Substitutions in a nanobody designed against ComE operon protein 1

The target was ComE operon protein 1: MNVRIFFYTLLFVFSIAGSPAMADSPQTGDEIQVTVNVNTASAEELATLLSGVGLSKANAIVMYRDKNGPFESQDELSKVKGIGTATIAKNAQRLRVK

The starting nanobody, numbered sequentially rather than by an antibody scheme, was: QVQLVESGGGLVQPGGSLRLSCVASGFTSDPDYGYIMGWFRQAPGKEREGLSLIIMGFGGSTSYSDSVKGRFTISRDNAKNTVYLQMNSLKPEDTAVYYCVALRAEGPPLRPYWGQGTQVTVSS

Folding the sequences together gives this model.
């Protein structure tokens, strides 16, 4: 369980398409940036935070790292069955290995 | 359509307590995927800050910001898609509009759904 990773990654990213008068509105299309460390996150956290990764693929990630040691790069995730380069690219801003 | 409705805000004296609630509708639980609910606040003249998050589904992991750890407690009722924020030992600095958020990883980036907010005022 890696609760600290959740908090260190919360960011607001305001949409430029909004007016300055809308900048303090909670509904201005803000994106929240959240990161997840693939070497420490639980399968449940992975299945919550990674797009296209449900519990089955999340368990495969955990099994891979338990057998083969920690991932050294995002790209190494493609060695996990069911996780390809499209999934990695989709999650690139969220994924961390350190 | 996803909607979030906050309740429980109000006026309270320093040292007092409030309990906020937020009900999400339009979300479908999926046992293979989690989603996140949580609380943010924004005081006048300040940036919005995150307070606490909880995973809806699975084991219900929680996170807290350092500014509220030990004073605020997040909890949930999965059956009602409801999250709670118990706020104890309130200080004038806690005066803000409190927003509920729900997050689902449906694509990059995470798409937040926000409530309209509830005012909490801690009067000196």

All structures and binding outcomes described here were computed, not measured.

The first variant combined Leu53Ile in CDR2 with Leu103Arg in CDR3, which likely disfavored complex formation. Binder Leu53 had only grazed target Phe7, while Leu103 had rested against target Ile32. A charged arginine may have suited that hydrophobic neighbor poorly, but the variant could not be placed reliably on the target. The starting design remained the current lead.

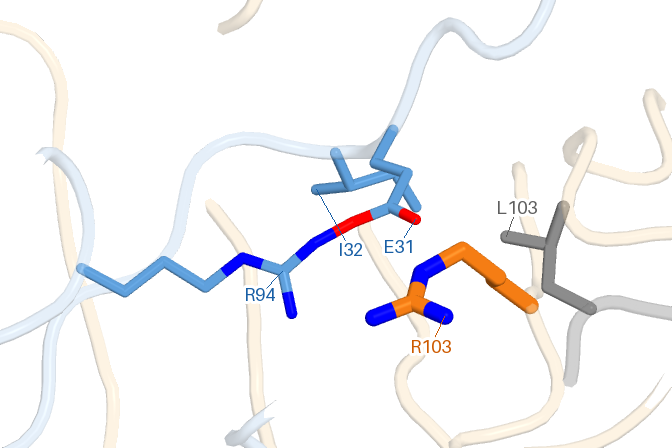
Leu103Arg near target Glu31, Ile32 and Arg94, with the old side chain in gray, the new one in orange and target residues in blue. These views use one predicted model apiece and draw its polar contacts as dashes; the text counts only contacts that most of the models share.

With Pro109Arg and Pro112Glu in CDR3, the complex was predicted to be more stable. Both prolines had lain against the target's Asp30 to Ile32 loop. In a shifted pose, Arg109 formed a salt bridge with target Asp30, and Glu112 hydrogen-bonded to the backbone of all three loop residues. These bonds, impossible for proline side chains, plausibly outweighed repulsion between Glu112 and target Glu31. This variant became the current lead.

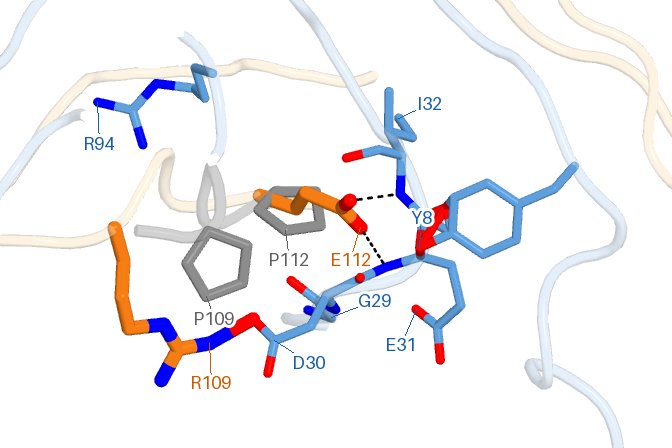
Pro109Arg and Pro112Glu near target Gly29 to Ile32, with the old binder laid onto the new pose.

For binding the target, Tyr35Ser with Glu112Asn was predicted to be strongly detrimental. Position 35 in CDR1 just brushed target Thr48 with either side chain. Asn112 kept only the hydrogen bond to target Ile32, and the binder shifted, losing CDR1 contacts with target Val53 to Leu55. The shorter, neutral amide probably held the loop backbone less well.

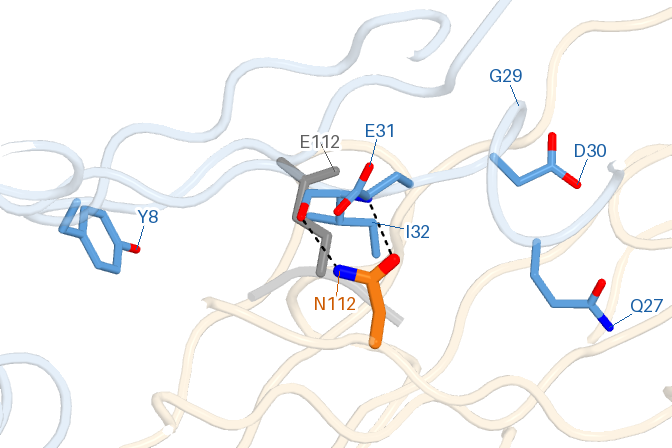
Glu112Asn beside target Gly29, Asp30, Glu31 and Ile32.

Gly34Ser in CDR1 with Ile55Leu in CDR2 was predicted to weaken binding. Ser34 settled against target Thr48, and the leucine reached target Glu44 and Thr48 as well as Glu45. However, binder Asp32 lost its backbone hydrogen bond with target Leu55, suggesting that the added packing came at the expense of CDR1's fit.

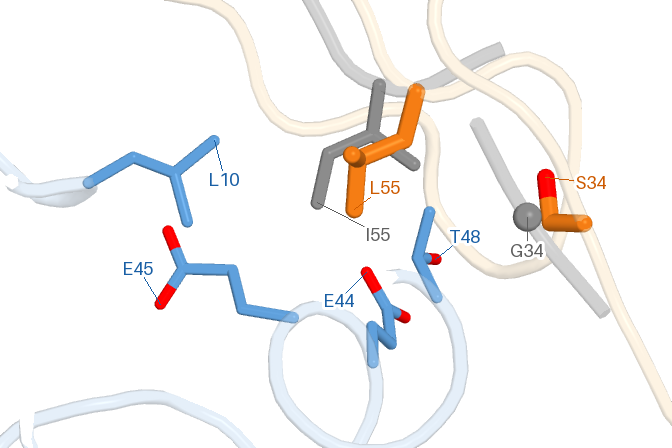
Gly34Ser and Ile55Leu with target Glu44, Glu45 and Thr48.

The modelled grip of the variant carrying Ile55His and Leu110Tyr loosened greatly. Binder Ile55 had touched target Glu45, and Leu110 in CDR3 had sat against target Val34 and Arg94. Aromatic rings may have fitted these sites poorly, though no dependable pose emerged to show it.

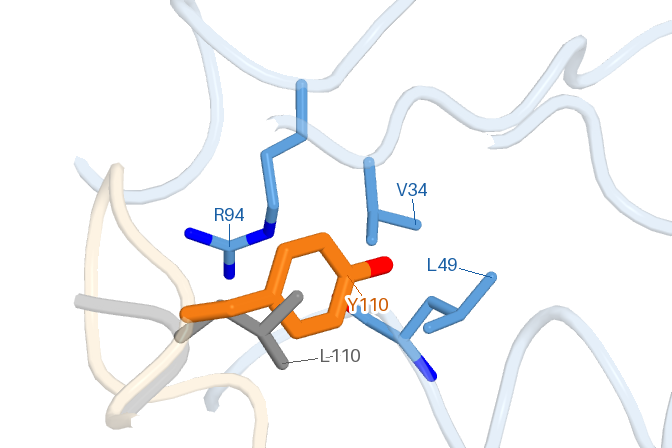
Leu110Tyr laid onto the earlier design's pose, near target Val34, Leu49 and Arg94.

Ile55Gln with Gly107Thr likely disfavored complex formation. Gln55 traded packing against target Glu45 for a hydrogen bond to target Thr48. In CDR3, Thr107 lost glycine's backbone hydrogen bond to target Ser51, perhaps because a branched residue restricts the shapes a loop can take.

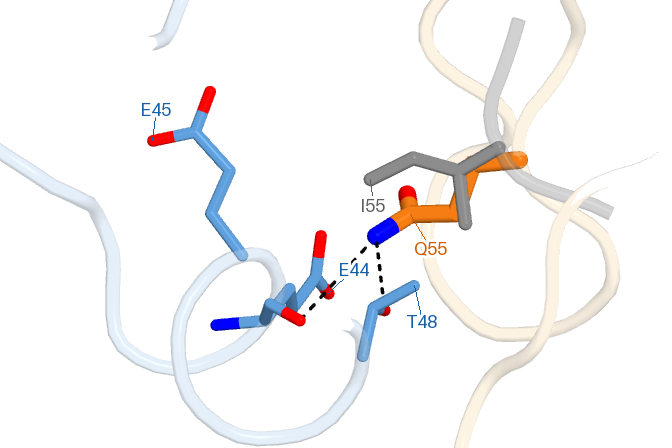
Ile55Gln beside target Glu44, Glu45 and Thr48.

Once the binder acquired Tyr33Thr and Ile55Met, the complex was expected to be less stable. Met55 spread across target Phe7, Glu44, Glu45 and Thr48. In CDR1, however, Thr33 lost the ring's contacts with target Val53 and Gly54, and binder Asp32 lost its backbone bond. Threonine was probably too short to hold that loop.

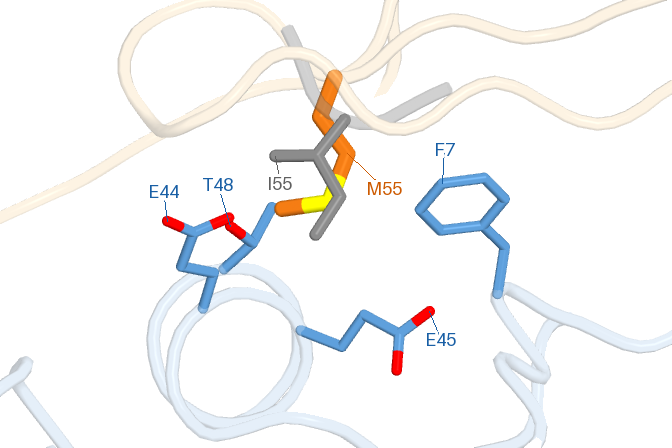
Ile55Met with target Phe7, Glu44, Glu45 and Thr48.

As far as predicted binding went, Ile55Leu with Phe58Tyr was detrimental. The leucine again widened its contacts. But where Phe58 in CDR2 had nestled against target Glu44, Ala47 and Leu55, tyrosine only skimmed Glu44 in a shifted pose. Its hydroxyl may have been unwelcome on this partly hydrophobic patch.

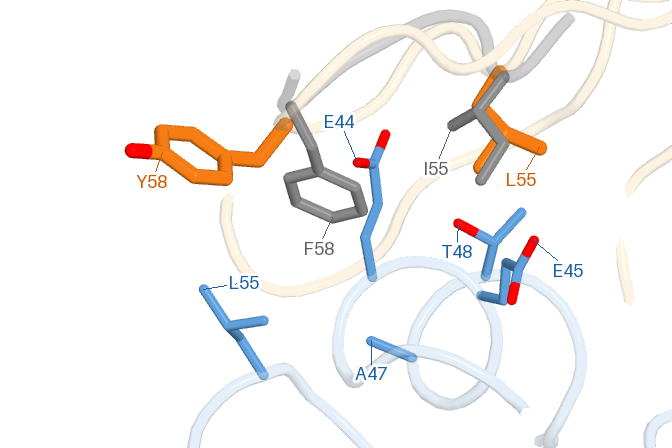
Ile55Leu and Phe58Tyr with target Glu44, Glu45, Ala47, Thr48 and Leu55.

In the calculations, Tyr33Asn with Phe58Ser weakened binding. Asn33 had no lasting contact with the target, and Ser58 hardly reached target Glu44. The binder moved and gained hydrogen bonds to target Glu45 and Arg94, which apparently could not replace the packing of two aromatic rings.

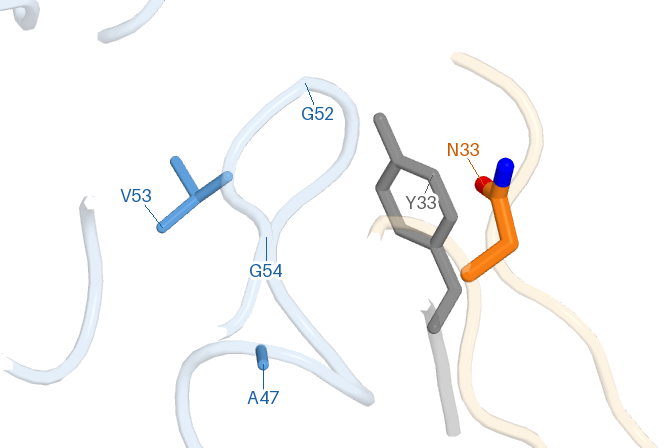
Tyr33Asn near target Gly52, Val53 and Gly54.

With Gly59Ser and Pro108Trp, the predicted grip on the target tightened. Ser59 in CDR2 kept the backbone hydrogen bond to target Glu44 and added one through its hydroxyl. In CDR3, where proline had scarcely met the target, Trp108 lay against target Ala89 and Lys90 in a helix. The pose shifted, and either gain could have mattered. Both substitutions entered the current lead.

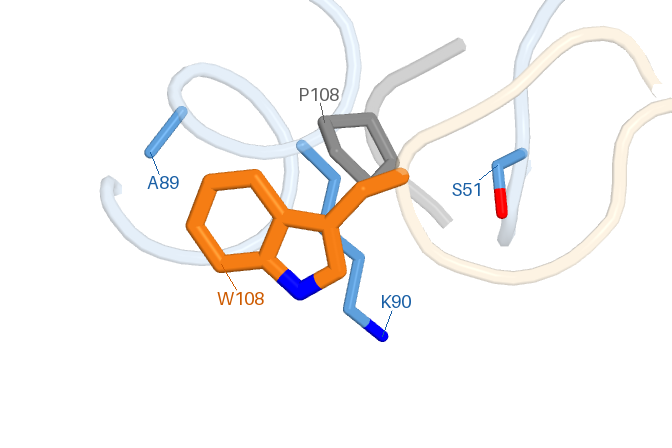
Pro108Trp with target Ser51, Ala89 and Lys90.

Ile55Met with Gly60Ala likely left complex formation about unaffected. Binder Ile55 now touched target Phe7, whereas methionine, in a shifted pose, met target Glu44, Glu45 and Thr48. Position 60 in CDR2 made no lasting contact either way. The broader packing brought no evident benefit, and neither substitution was kept.

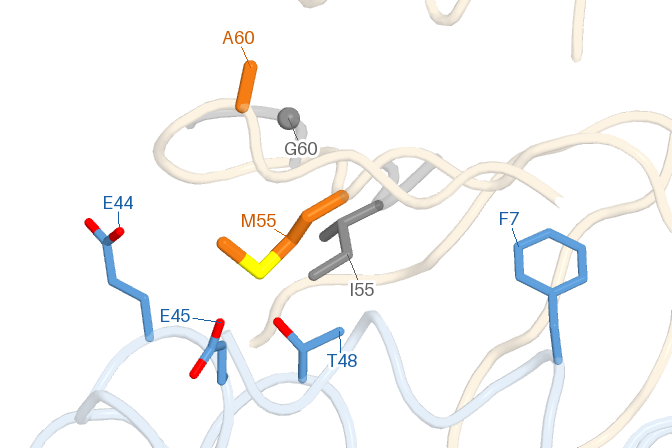
Ile55Met and Gly60Ala with target Phe7, Glu44, Glu45 and Thr48.

Given Gly34Arg and Thr62Arg, the complex was predicted to be far less stable. In the current lead, binder Gly34 shared a backbone hydrogen bond with target Ala47. Arg34 leaned on target Thr48 instead, and CDR1 lost its hold on target Val53 to Leu55. Position 62 in CDR2 had no steady contact before or after, so crowding at 34 seemed the likelier cause.

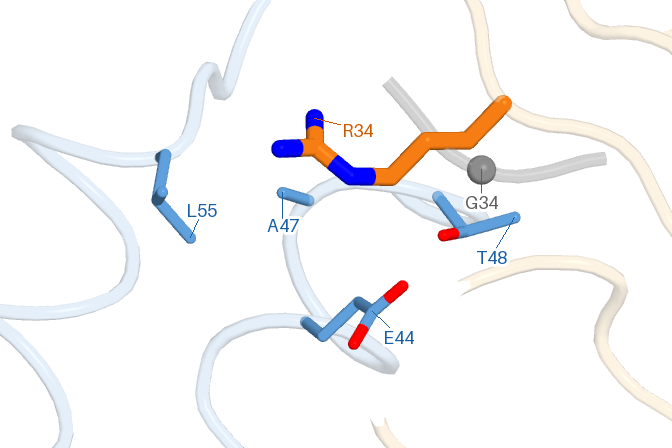
Gly34Arg near target Ala47, Thr48 and Leu55, with the old binder laid onto the new pose.

For target binding, Phe58His with Gly107Tyr was computed to be highly detrimental. The more polar His58 made a backbone hydrogen bond to target Glu44 but gave up phenylalanine's packing. Tyr107 lost the bond to target Ser51, and binder Gly34 lost its bond as the pose moved. Either substitution could have been responsible.

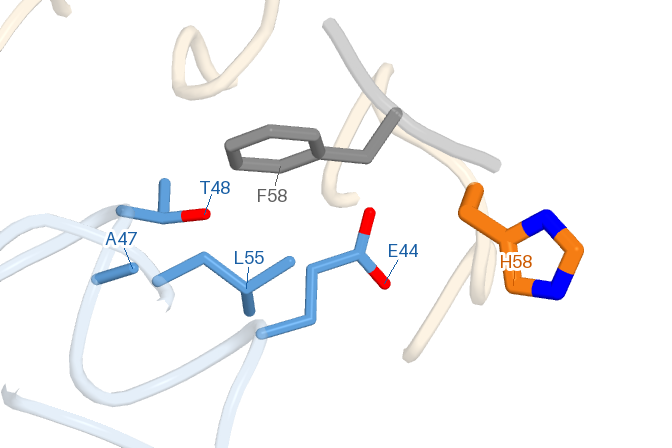
Phe58His beside target Glu44, Ala47, Thr48 and Leu55.

Ile55Met with Ala105Pro was predicted to leave binding essentially unchanged. Methionine made its familiar helix contacts. In CDR3, Ala105 had touched only target Ser51, while proline covered target Thr48 through Ser51. The contacts did not explain why this added surface brought no gain, and the current lead stood.

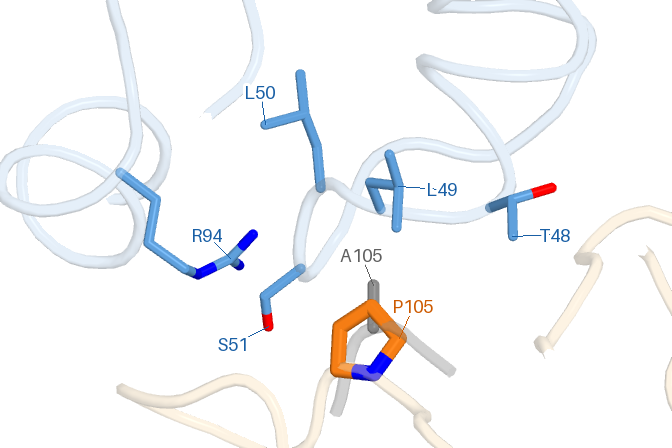
Ala105Pro with target Thr48, Leu49, Leu50 and Ser51.

The computed grip of the Gly34Asn and Ser61Tyr variant loosened sharply, and no reliable pose was found. Ser61 in CDR2 had made no steady contact, whereas Gly34 had bonded to the backbone of target Ala47. Asparagine may have obstructed that close approach, although the bulky tyrosine could also have interfered.

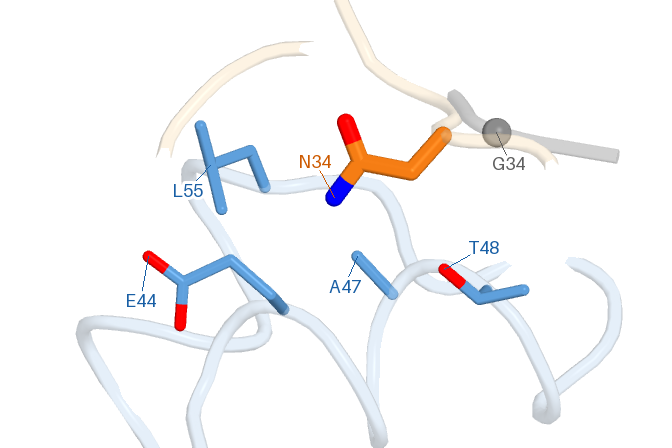
Gly34Asn near target Glu44, Ala47, Thr48 and Leu55.

Ile36Ala with Glu112Ser likely disfavored complex formation by a wide margin. Alanine lost most of isoleucine's CDR1 contact with target Thr48. Ser112 made a backbone hydrogen bond with target Gly29 but gave up glutamate's bonds to target Glu31 and Ile32, and the pose shifted. Both side chains were plausibly too short.

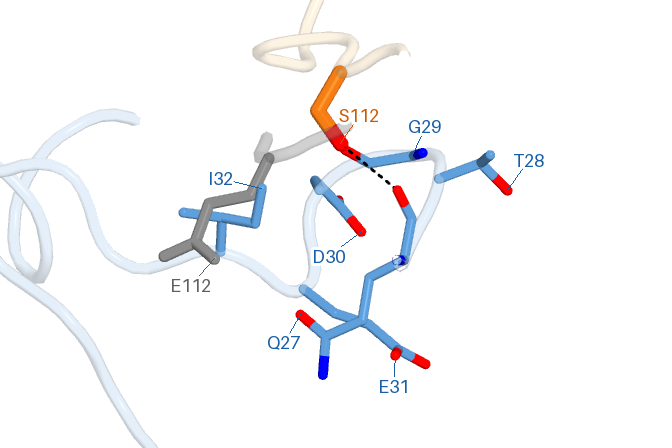
Glu112Ser beside target Gln27 to Ile32.

With Ser61Leu and Trp108Tyr in the binder, the complex was expected to be more stable. Unlike serine, Leu61 reached target Glu45, and binder Ile55 regained contact with target Glu45 and Thr48. Tyr108 preserved tryptophan's contacts with target Ala89 and Lys90. Fuller CDR2 packing against the helix was a plausible cause, though neither substitution was tested alone. Both were carried into the current lead.

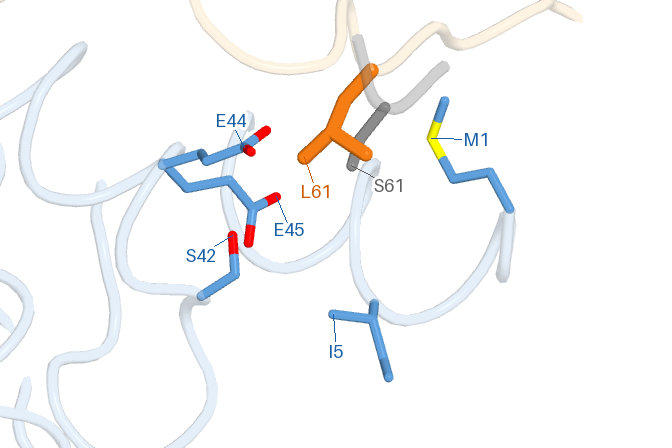
Ser61Leu with target Ser42, Glu44 and Glu45.

In terms of predicted binding, Tyr33Phe with Gly107His was severely detrimental. Phe33 kept the contacts with target Val53 and Gly54 and added Gly52, while His107 retained the backbone hydrogen bond to target Ser51. The pose moved, but the contacts offered no clear reason for so large a decline.

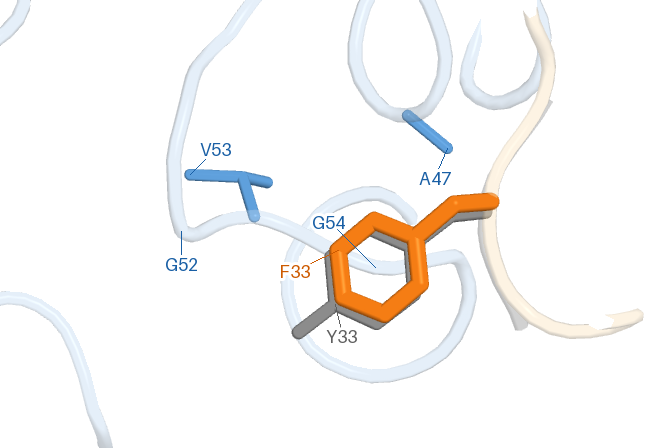
Tyr33Phe beside target Gly52, Val53 and Gly54.

Ile36Asn with Thr62Leu was predicted to weaken binding greatly. In a shifted pose, Asn36 exchanged packing against target Thr48 for a hydrogen bond to target Tyr8, while Leu62 found no steady partner. As with the earlier alanine, the result suggested that position 36 needed a sizeable hydrophobic side chain.

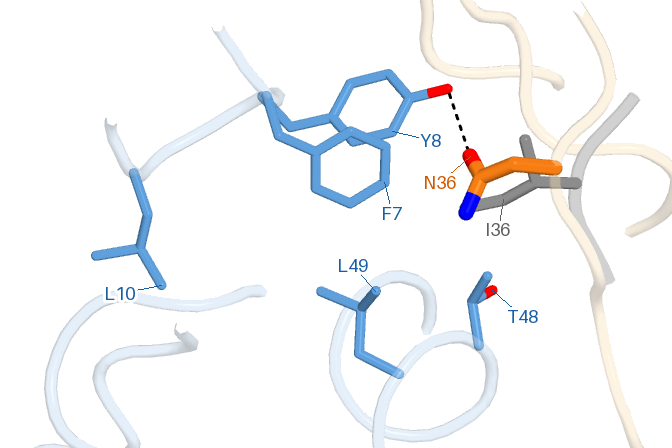
Ile36Asn with target Tyr8, Thr48 and Leu49.

The best design overall carried Gly59Ser, Ser61Leu, Pro108Tyr, Pro109Arg and Pro112Glu. It was predicted to bind far better than the starting nanobody, with moderate confidence in its modelled interface.

Its sequence was: QVQLVESGGGLVQPGGSLRLSCVASGFTSDPDYGYIMGWFRQAPGKEREGLSLIIMGFSGLTSYSDSVKGRFTISRDNAKNTVYLQMNSLKPEDTAVYYCVALRAEGYRLREYWGQGTQVTVSS

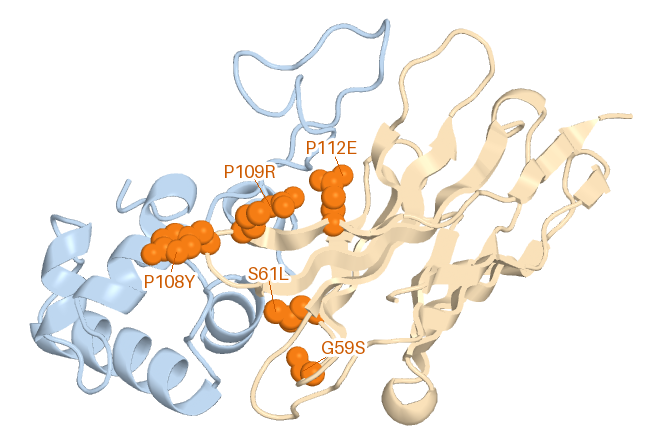
The whole final complex, with the target in pale blue, the binder in pale orange and side chains that differ from the start as orange spheres.

The predictions favored a binder that engaged several parts of this target, although paired substitutions left each position's role an inference. At the target's Asp30 to Ile32 loop, they favored arginine at binder position 109 to complement the negative charge and glutamate at 112 to accept backbone hydrogen bonds. Nearby, leucines at 103 and 110 covered target Ile32 and Val34, and an aromatic ring at 108 met target Ala89 and Lys90.

Along the target's Glu44 to Leu55 stretch, the predictions favored binder Tyr33, Ile36, Phe58 and Leu61 for packing, Ser59 as a hydrogen-bond donor, and glycines at 34 and 107, where the binder's backbone made the contact. Binder position 55 accepted methionine in two variants, but no variant that replaced its isoleucine was an improvement.

They argued against adding side chains at those two glycines, shortening Glu112, or exchanging the packing residues at 33, 36 and 58 for smaller or more polar ones. New contacts elsewhere repeatedly failed to make up for disturbing these positions.